Biochemist: The target is a response regulatory domain-containing protein from Bradyrhizobium, with this sequence: MRNELLVIEDADVHLSILRKIAAQAGFNTTGVTSVDAAYDVLQNRHFDCVTLDLSLGERSGTEVLDRLALLKFRGPVLIISASEEDALSASVRIGNFLDLNVYPPFAKPIDLTLLRQTLKQIAQGTDRQRLVRAAGW

The starting nanobody, numbered sequentially along its chain, is: QVQLVESGGGLVQSGDSLRLSCTASGRTFRILLMGWYRQAPGKRRELVADIFTTGITNYADSVKGRFTISRDNTKDTVYLQMNSLKPEDTAVYYCNAHSFSIPGSYWGKGTQVTVSS

In silico complex, binder last:
């Protein structure tokens, strides 16, 4: 039973790094490089967690937050960006306004140790919930 | 593109009031969040206050009780009423807006507020 992570990041090098960190934390990773690709996979597949890079070229990461809210996504949302600290904080408040489960954000350069630890804690929590439901408790 | 135009800055004395306004124009489709940031010389830019289309507000601790943010959704305009001004409020005040449909956040050019003793 594997946790599913969606990584939304337009730089291939960053996506490769995030896949490796996520695998170490126990996630199977689907990576997309655009807002439109994110919309497609979110409609067709289940994910336990999303990492969202706000810097998606000409598109705003807040489009993805709005879509997650429309889909009633309830899993953790990890915002990662080189964006100014104030813009990153605004994106967290927008996510909370939309009733999303937004975690404390990661500014670039990303603390990969903290990201791995955070993802591992998320995976452990999801594993606990699945075990409880399977046992019928 | 969205263009943000600030007005209302100036030089005032400690204890005075000012009202800033900011109007969004251009492609103003679905502006969700508008607000004000400020940057004093040698300091990081900090949030002052922001307000959602629904009227939900957020304030920096340093301005709570003295500043009031409001917005007119029909004009895409945000206001900052600044009362009991202190020299510590001296900064360039920047309007900021977030839209669902247009990349990133938008910033005005800033308006200077100077509070003398």
């Amino acid at each position: 039973m594997r946790n599913e992570l969606l990584v939304i990041e337009d730089a291939d090098v960053h996506l490769s790094i995030l896949r490796k960190i996520a695998a170490q934390a126990g996630f199977n990773t689907t990576g997309v490089t655009s807002v439109d690709a994110a919309y497609d996979v979110l409609q067709n597949r289940h994910f336990d967690c999303v990492t969202l890079d706000l810097s998606l070229g000409e598109r705003s990461g807040t489009e993805v937050l709005d879509r997650l809210a429309l889909l009633k996504f309830r899993g953790p949302v990890l915002i990662i960006s080189a964006s100014e600290e104030d813009a990153l904080s605004a994106s967290v408040r927008i996510g909370n306004f939309l009733d999303l489960n937004v975690y404390p954000p990661f500014a670039k350069p990303i603390d990969l140790t903290l990201l791995r630890q955070t993802l591992k804690q998320i995976a452990q929590g999801t594993d606990r919930q699945r075990l409880v439901r399977a046992a019928g408790w | 593109q969205v263009q943000l135009v600030e007005s209302g800055g100036g030089l005032v004395q400690s204890g005075d009031s000012l009202r800033l306004s900011c109007t969004a124009s251009g492609r103003t489709f679905r502006i969700l969040l508008m607000g004000w940031y400020r940057q004093a010389p040698g300091k990081r830019r900090e949030l002052v206050a922001d307000i959602f289309t629904t009227g939900i507000t957020n304030y920096a601790d340093s301005v709570k009780g003295r500043f009031t943010i409001s917005r007119d959704n029909t004009k895409d305009t945000v206001y900052l009423q600044m009362n009991s001004l202190k020299p510590e409020d001296t900064a360039v005040y920047y309007c900021n807006a977030h839209s669902f449909s247009i990349p990133g956040s938008y910033w005005g050019k800033g308006t200077q507020v100077t509070v003398s003793s």

Structural biologist: Every structure and binding effect we discuss is computed, not measured.

Biochemist: The first trial pairs I56G in the binder's CDR2 with P103S in CDR3. Do they reduce predicted affinity?

Structural biologist: Yes, it seems to decrease. Both mutations should loosen their loops, but neither design docks reliably, so contacts offer no explanation. The starting design remains the parent sequence.

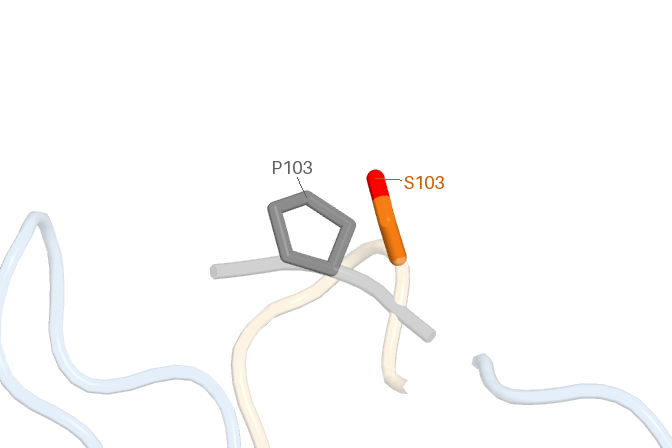
P103S, with the old binder laid onto the new pose and no target residue near enough to draw; close-ups show old side chains in gray, new ones in orange and target residues in blue. Only one of the repeated predictions is pictured each time, with dashes for its possible hydrogen bonds; the text counts only contacts that most of the models share.

Biochemist: Does a variant with F52I in CDR2 and P103S retain less affinity than the parent sequence?

Structural biologist: Yes, it is predicted to retain less. An aromatic ring and a rigid proline go together, and with the placement still uncertain I can't blame either. Neither mutation is kept.

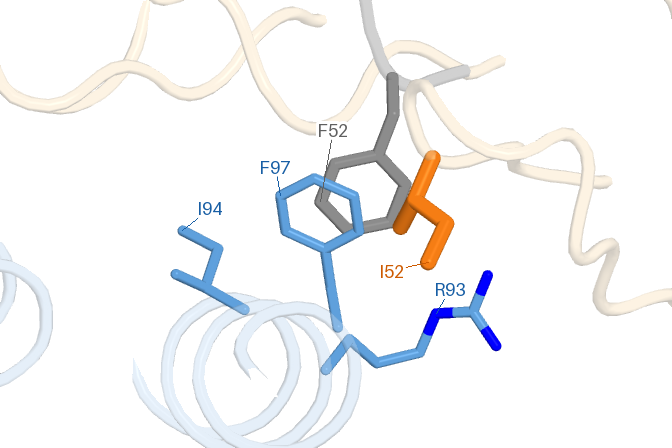
F52I, with target residues R93, I94 and F97.

Biochemist: How do L33Q in CDR1 and F100E in CDR3 affect the bound state?

Structural biologist: The modelled bound state is destabilised, so both are dropped. Trading hydrophobic side chains for polar ones may remove useful surface, though there is no dependable pose to confirm that.

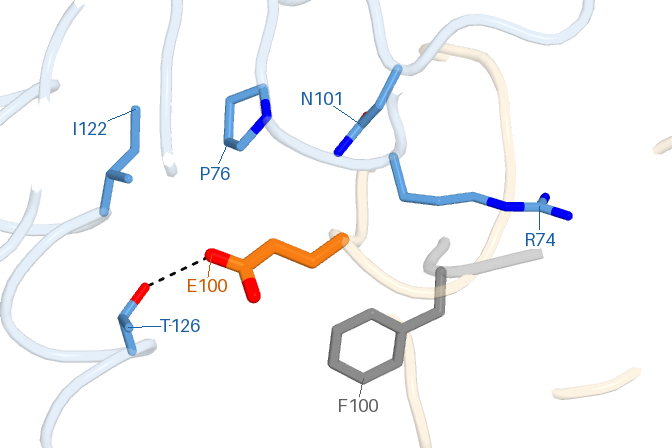
F100E, with the old binder laid onto the new pose, near target residues R74, P76, N101, I122 and T126.

Biochemist: Which direction does affinity move with I56W and P103N?

Structural biologist: Downward, by prediction. A bulky ring in CDR2 and a small amide in CDR3 leave the docking unresolved and the cause unknown. The parent sequence stands.

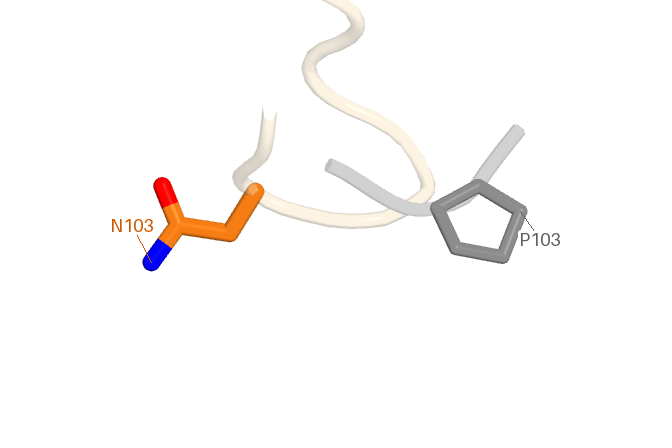
P103N, with the old binder laid onto the new pose and no target residue within drawing range.

Biochemist: Might F52R with F100Y make this a weaker binder?

Structural biologist: Yes, a weaker one in the prediction. One phenylalanine becomes a charged side chain and the other gains a hydroxyl, but no trustworthy interface emerges to interpret. Both are discarded.

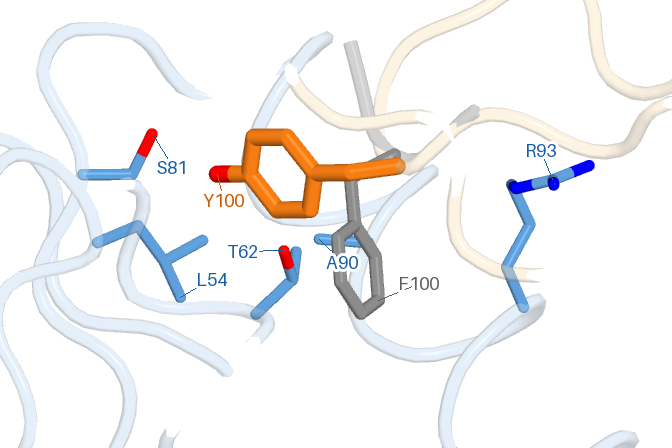
F100Y, with the old binder laid onto the new pose, near target residues L54, T62, S81, A90 and R93.

Biochemist: Do R30L in CDR1 and F100L reduce affinity?

Structural biologist: Yes, computed affinity decreases. CDR1 loses a positive charge and CDR3 a ring, and the binder still finds no definite position, so I can't say which matters. Neither carries forward.

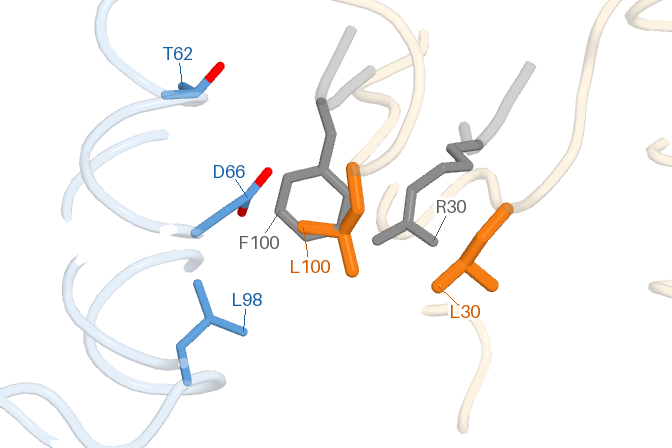
F100L and R30L, with target residues T62, D66 and L98.

Biochemist: Does the L32V variant, altered in CDR1, retain less affinity?

Structural biologist: No, it is predicted to hold more, and a credible complex now appears. The binder's V32 rests against I94 and F97, hydrophobic residues on a target helix. I infer that the shorter valine fits this patch better than leucine, although the old leucine has no reliable contacts for comparison. This becomes the parent sequence.

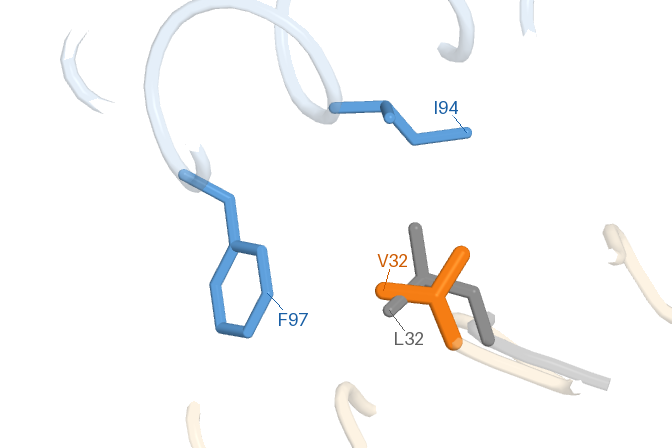
L32V, with target residues I94 and F97.

Biochemist: What is the impact of T54N in CDR2 plus F100L on the bound state?

Structural biologist: It is predicted to be stabilised, and both mutations are kept. The binder's N54 lies against target F97, as threonine does. At binder position 100, phenylalanine contacts the target's T62, D66 and L98, while leucine keeps D66 and L98. Leucine may fit more comfortably, but neither mutation is isolated. F100L also features in the losing pair with R30L, so its companions may matter.

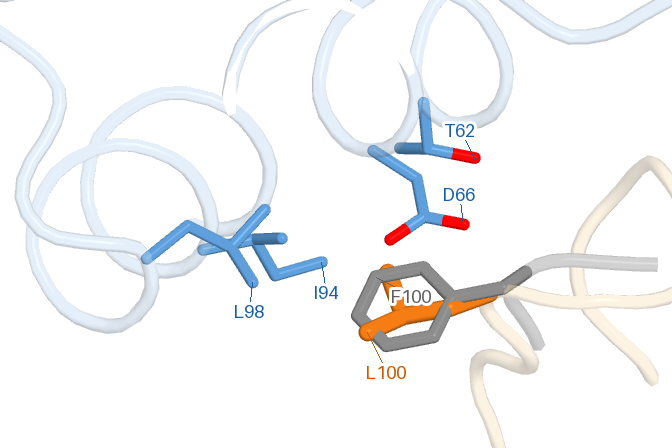
F100L, with target residues T62, D66, I94 and L98.

Biochemist: Which way does affinity go with N58S in CDR2 and L100H?

Structural biologist: Sharply downward in the prediction, and the pose becomes unreliable. In the parent sequence, N58 leans on target R93, and L100 on target D66 and L98. Serine may be too short to reach, or histidine too polar beside L98. Both are rejected.

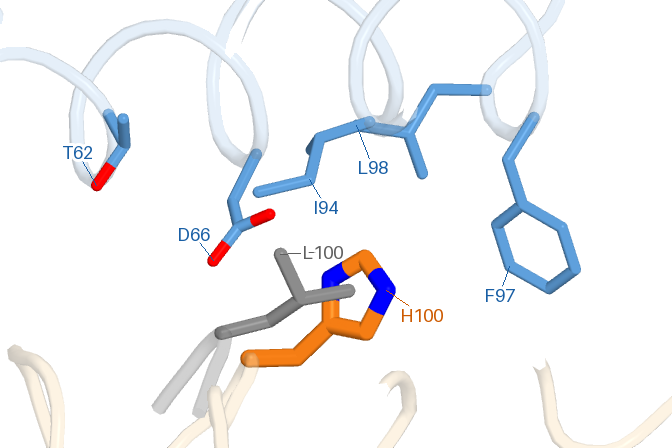
L100H, with target residues T62, D66, I94, F97 and L98.

Biochemist: Could you tell me whether D50S and N54Q, both in CDR2, weaken binding?

Structural biologist: Yes, predicted binding is far weaker, with no settled pose, so neither stays. The binder's D50 forms a salt bridge with target R93, which neutral serine cannot replace. That is a plausible cause, but lengthening N54 to glutamine could also disturb its fit against target F97.

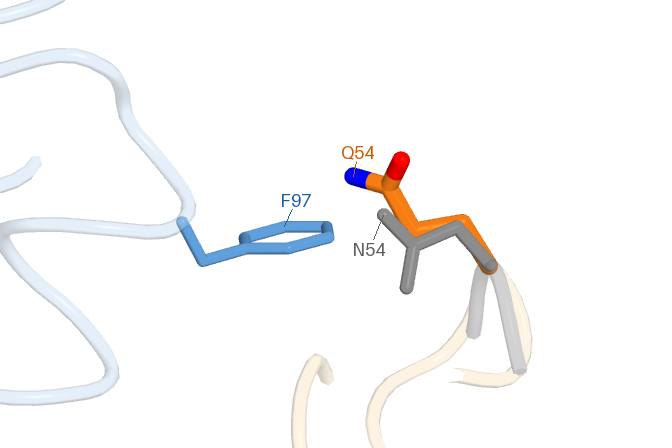
N54Q, with the variant laid onto the earlier design's pose, beside target residue F97.

Biochemist: Do S101G and P103R in CDR3 reduce affinity?

Structural biologist: No, predicted affinity increases, and both join the parent sequence. Their own contacts are faint. S101 has no consistent partner, whereas glycine grazes target S60 and E63; P103 brushes E63, whereas arginine brushes S60. Elsewhere, the binder's I102 gains a backbone-to-backbone hydrogen bond with S60 in a target loop, and its H98 meets target A90. A more flexible CDR3 may be settling into a better position.

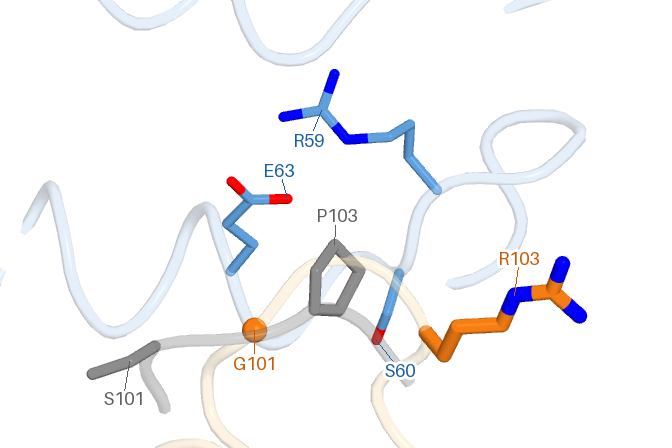
P103R and S101G, with target residues R59, S60 and E63.

Biochemist: Does a variant with D50E and I102P, in CDR2 and CDR3, retain less affinity?

Structural biologist: No, it holds more by computation, and it becomes the parent sequence. The binder's E50 preserves the salt bridge with target R93, and the longer side chain now also lies against that arginine. P102 keeps the backbone bond to target S60 and exchanges isoleucine's contact with target R59 for one with E63. Extra reach or a stiffer loop could each help; this trial can't separate them.

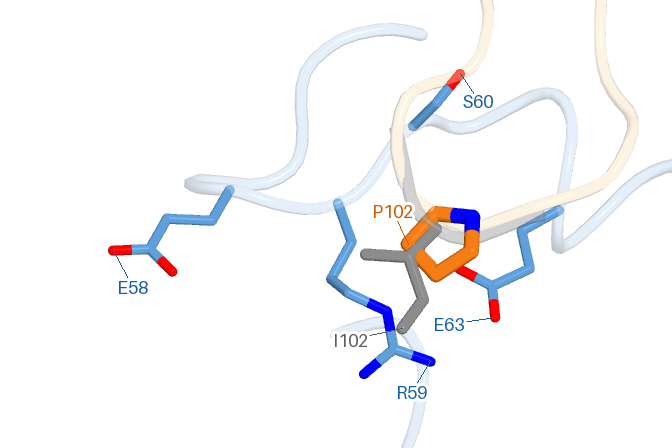
I102P, with target residues E58, R59, S60 and E63.

Biochemist: How would you characterise the effect of H98Y, in CDR3, on the bound state?

Structural biologist: The modelled bound state is essentially unaltered. Tyrosine covers the target's A90 and I94 just as histidine does, suggesting that either ring serves. The binder's V32 picks up a contact with I94 without evident benefit. The parent sequence keeps histidine.

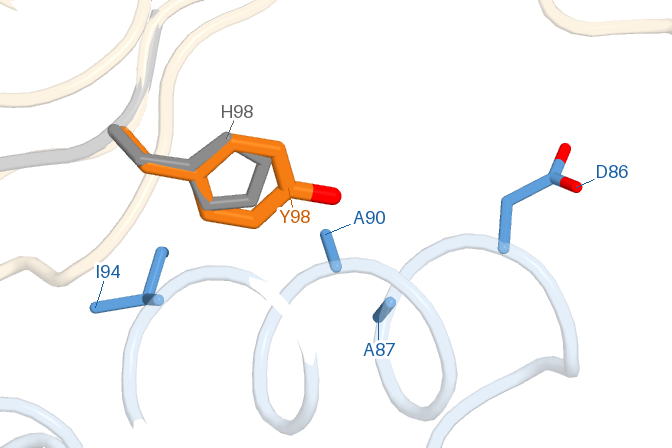
H98Y, with target residues D86, A87, A90 and I94.

Biochemist: Where does affinity move when H98Y comes with S105Q, also in CDR3?

Structural biologist: Nowhere much; it is predicted to stay put. The ring again meets target A90 and I94. The binder's S105 has no lasting contact, and glutamine only skims target A87, probably too lightly to matter. Neither is adopted.

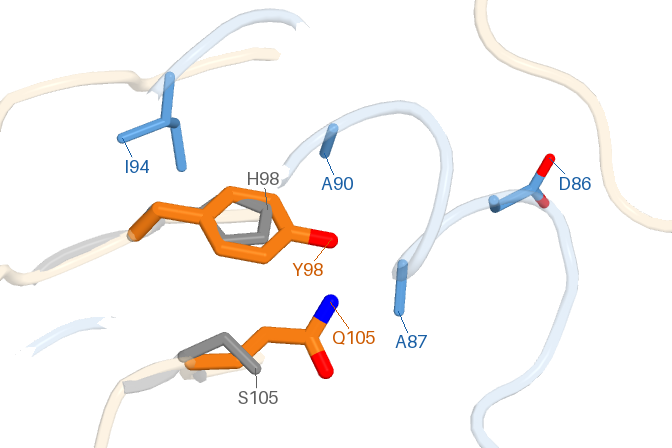
H98Y and S105Q, with target residues D86, A87, A90 and I94.

Biochemist: I wonder whether H98Y with neighbouring S99D makes a weaker binder.

Structural biologist: Not weaker, just about equivalent in the prediction. Tyrosine keeps the same partners, and the binder's V32 again reaches target I94. S99's backbone hydrogen bond to target T62 gives way to a glancing contact from aspartate, so that bond appears dispensable here. The parent sequence is unchanged.

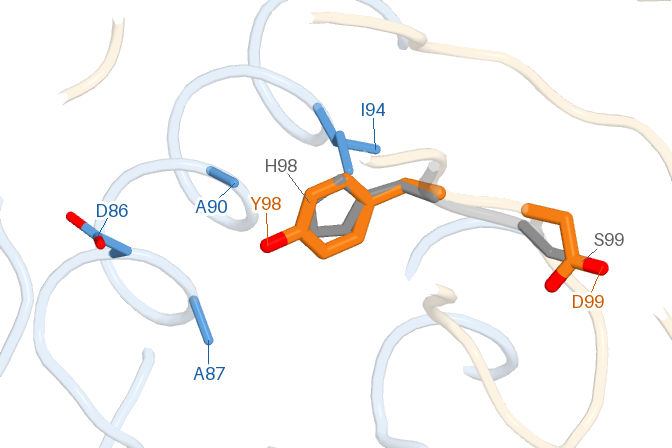
H98Y and S99D, with target residues D86, A87, A90 and I94.

Biochemist: Do L33I in CDR1 and N54P in CDR2 reduce affinity?

Structural biologist: Yes, predicted affinity falls steeply, and the docking turns uncertain. The binder's L33 normally sits against target I94, and its N54 against F97. Isoleucine branches nearer the backbone and proline restricts the loop, so either might spoil the fit to that helix. Both are dropped.

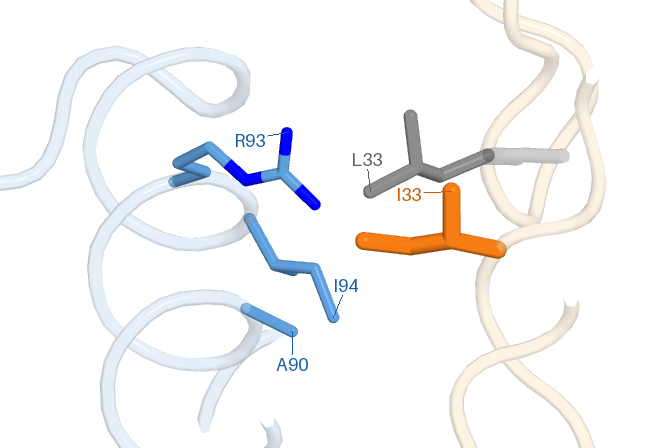
L33I, with target residues A90, R93 and I94.

Biochemist: Does the variant with V32M in CDR1 and F52Y in CDR2 retain less affinity?

Structural biologist: Yes, much less is expected, and it has no dependable pose. In the parent sequence, V32 touches target F97, while F52 spans target R93, I94 and F97. The longer methionine may crowd this patch, consistent with valine outdoing leucine, or tyrosine's hydroxyl may be hard to accommodate. Neither is retained.

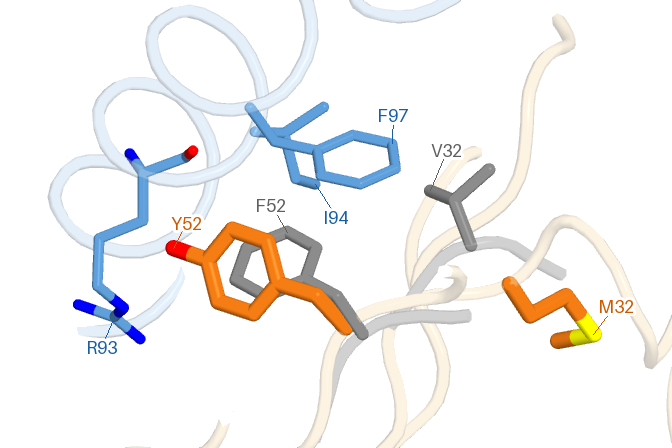
F52Y and V32M, with the variant laid onto the earlier design's pose, beside target residues R93, I94 and F97.

Biochemist: What do H98V and P102N in CDR3 do to the bound state?

Structural biologist: They strongly destabilise it in the prediction, so both are rejected. The binder's V98 keeps target I94 but loses A90, which both histidine and tyrosine reach. N102 keeps the backbone bond to target S60 but loses proline's contact with E63. Reduced surface contact, a looser loop or both could be responsible.

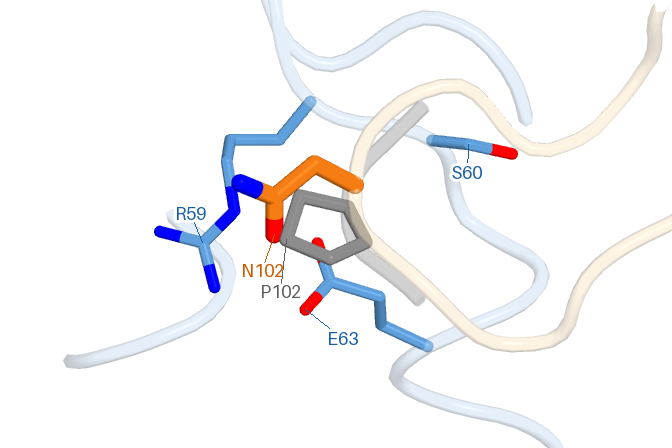
P102N, with target residues R59, S60 and E63.

Biochemist: Which design is best overall?

Structural biologist: The one from the D50E and I102P trial, which also carries L32V, T54N, F100L, S101G and P103R. It has a well-defined modelled interface and is predicted to bind far better than the starting design.

Its sequence is: QVQLVESGGGLVQSGDSLRLSCTASGRTFRIVLMGWYRQAPGKRRELVAEIFTNGITNYADSVKGRFTISRDNTKDTVYLQMNSLKPEDTAVYYCNAHSLGPRGSYWGKGTQVTVSS

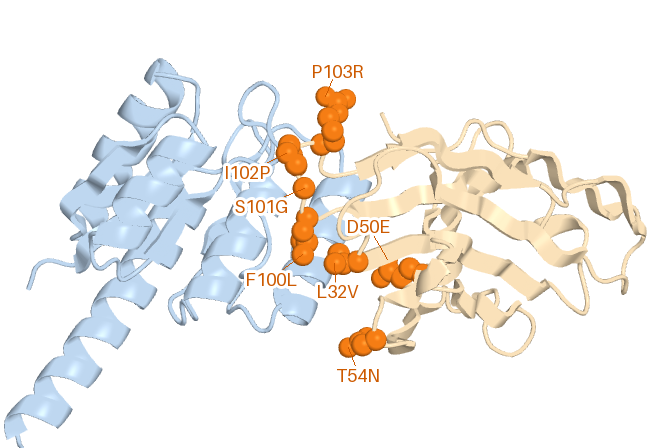
The whole final complex, with the target in pale blue, the binder in pale orange and side chains that differ from the start as orange spheres.

Biochemist: So what does this target want from a binder?

Structural biologist: The predictions favor close-fitting, largely hydrophobic cover for the target's helical patch of A90, I94, F97 and L98. On the binder, that means a compact valine at 32, leucines at 33 and 100, phenylalanine at 52 and a histidine or tyrosine ring at 98, with N54 beside target F97.

Around that patch they favor complementary charges: an acidic residue at binder position 50 for target R93, and R30 for target D66. In the framework, R44 pairs with target E85 and R45 with target E84 and D86, while Y37 rests on D86, though no trial varies those positions. In CDR3, the favored G101, P102 and R103 stretch hydrogen-bonds through its backbone to target S60. Binder positions 99 and 105 seem more tolerant.

The predictions argue against removing the charges at 30 or 50, lengthening 32, replacing F52, putting polar residues at 100 or proline at 54, and losing the ring at 98. Most of those warnings come from paired mutations, so each is a caution about a position whose individual effect remains uncertain.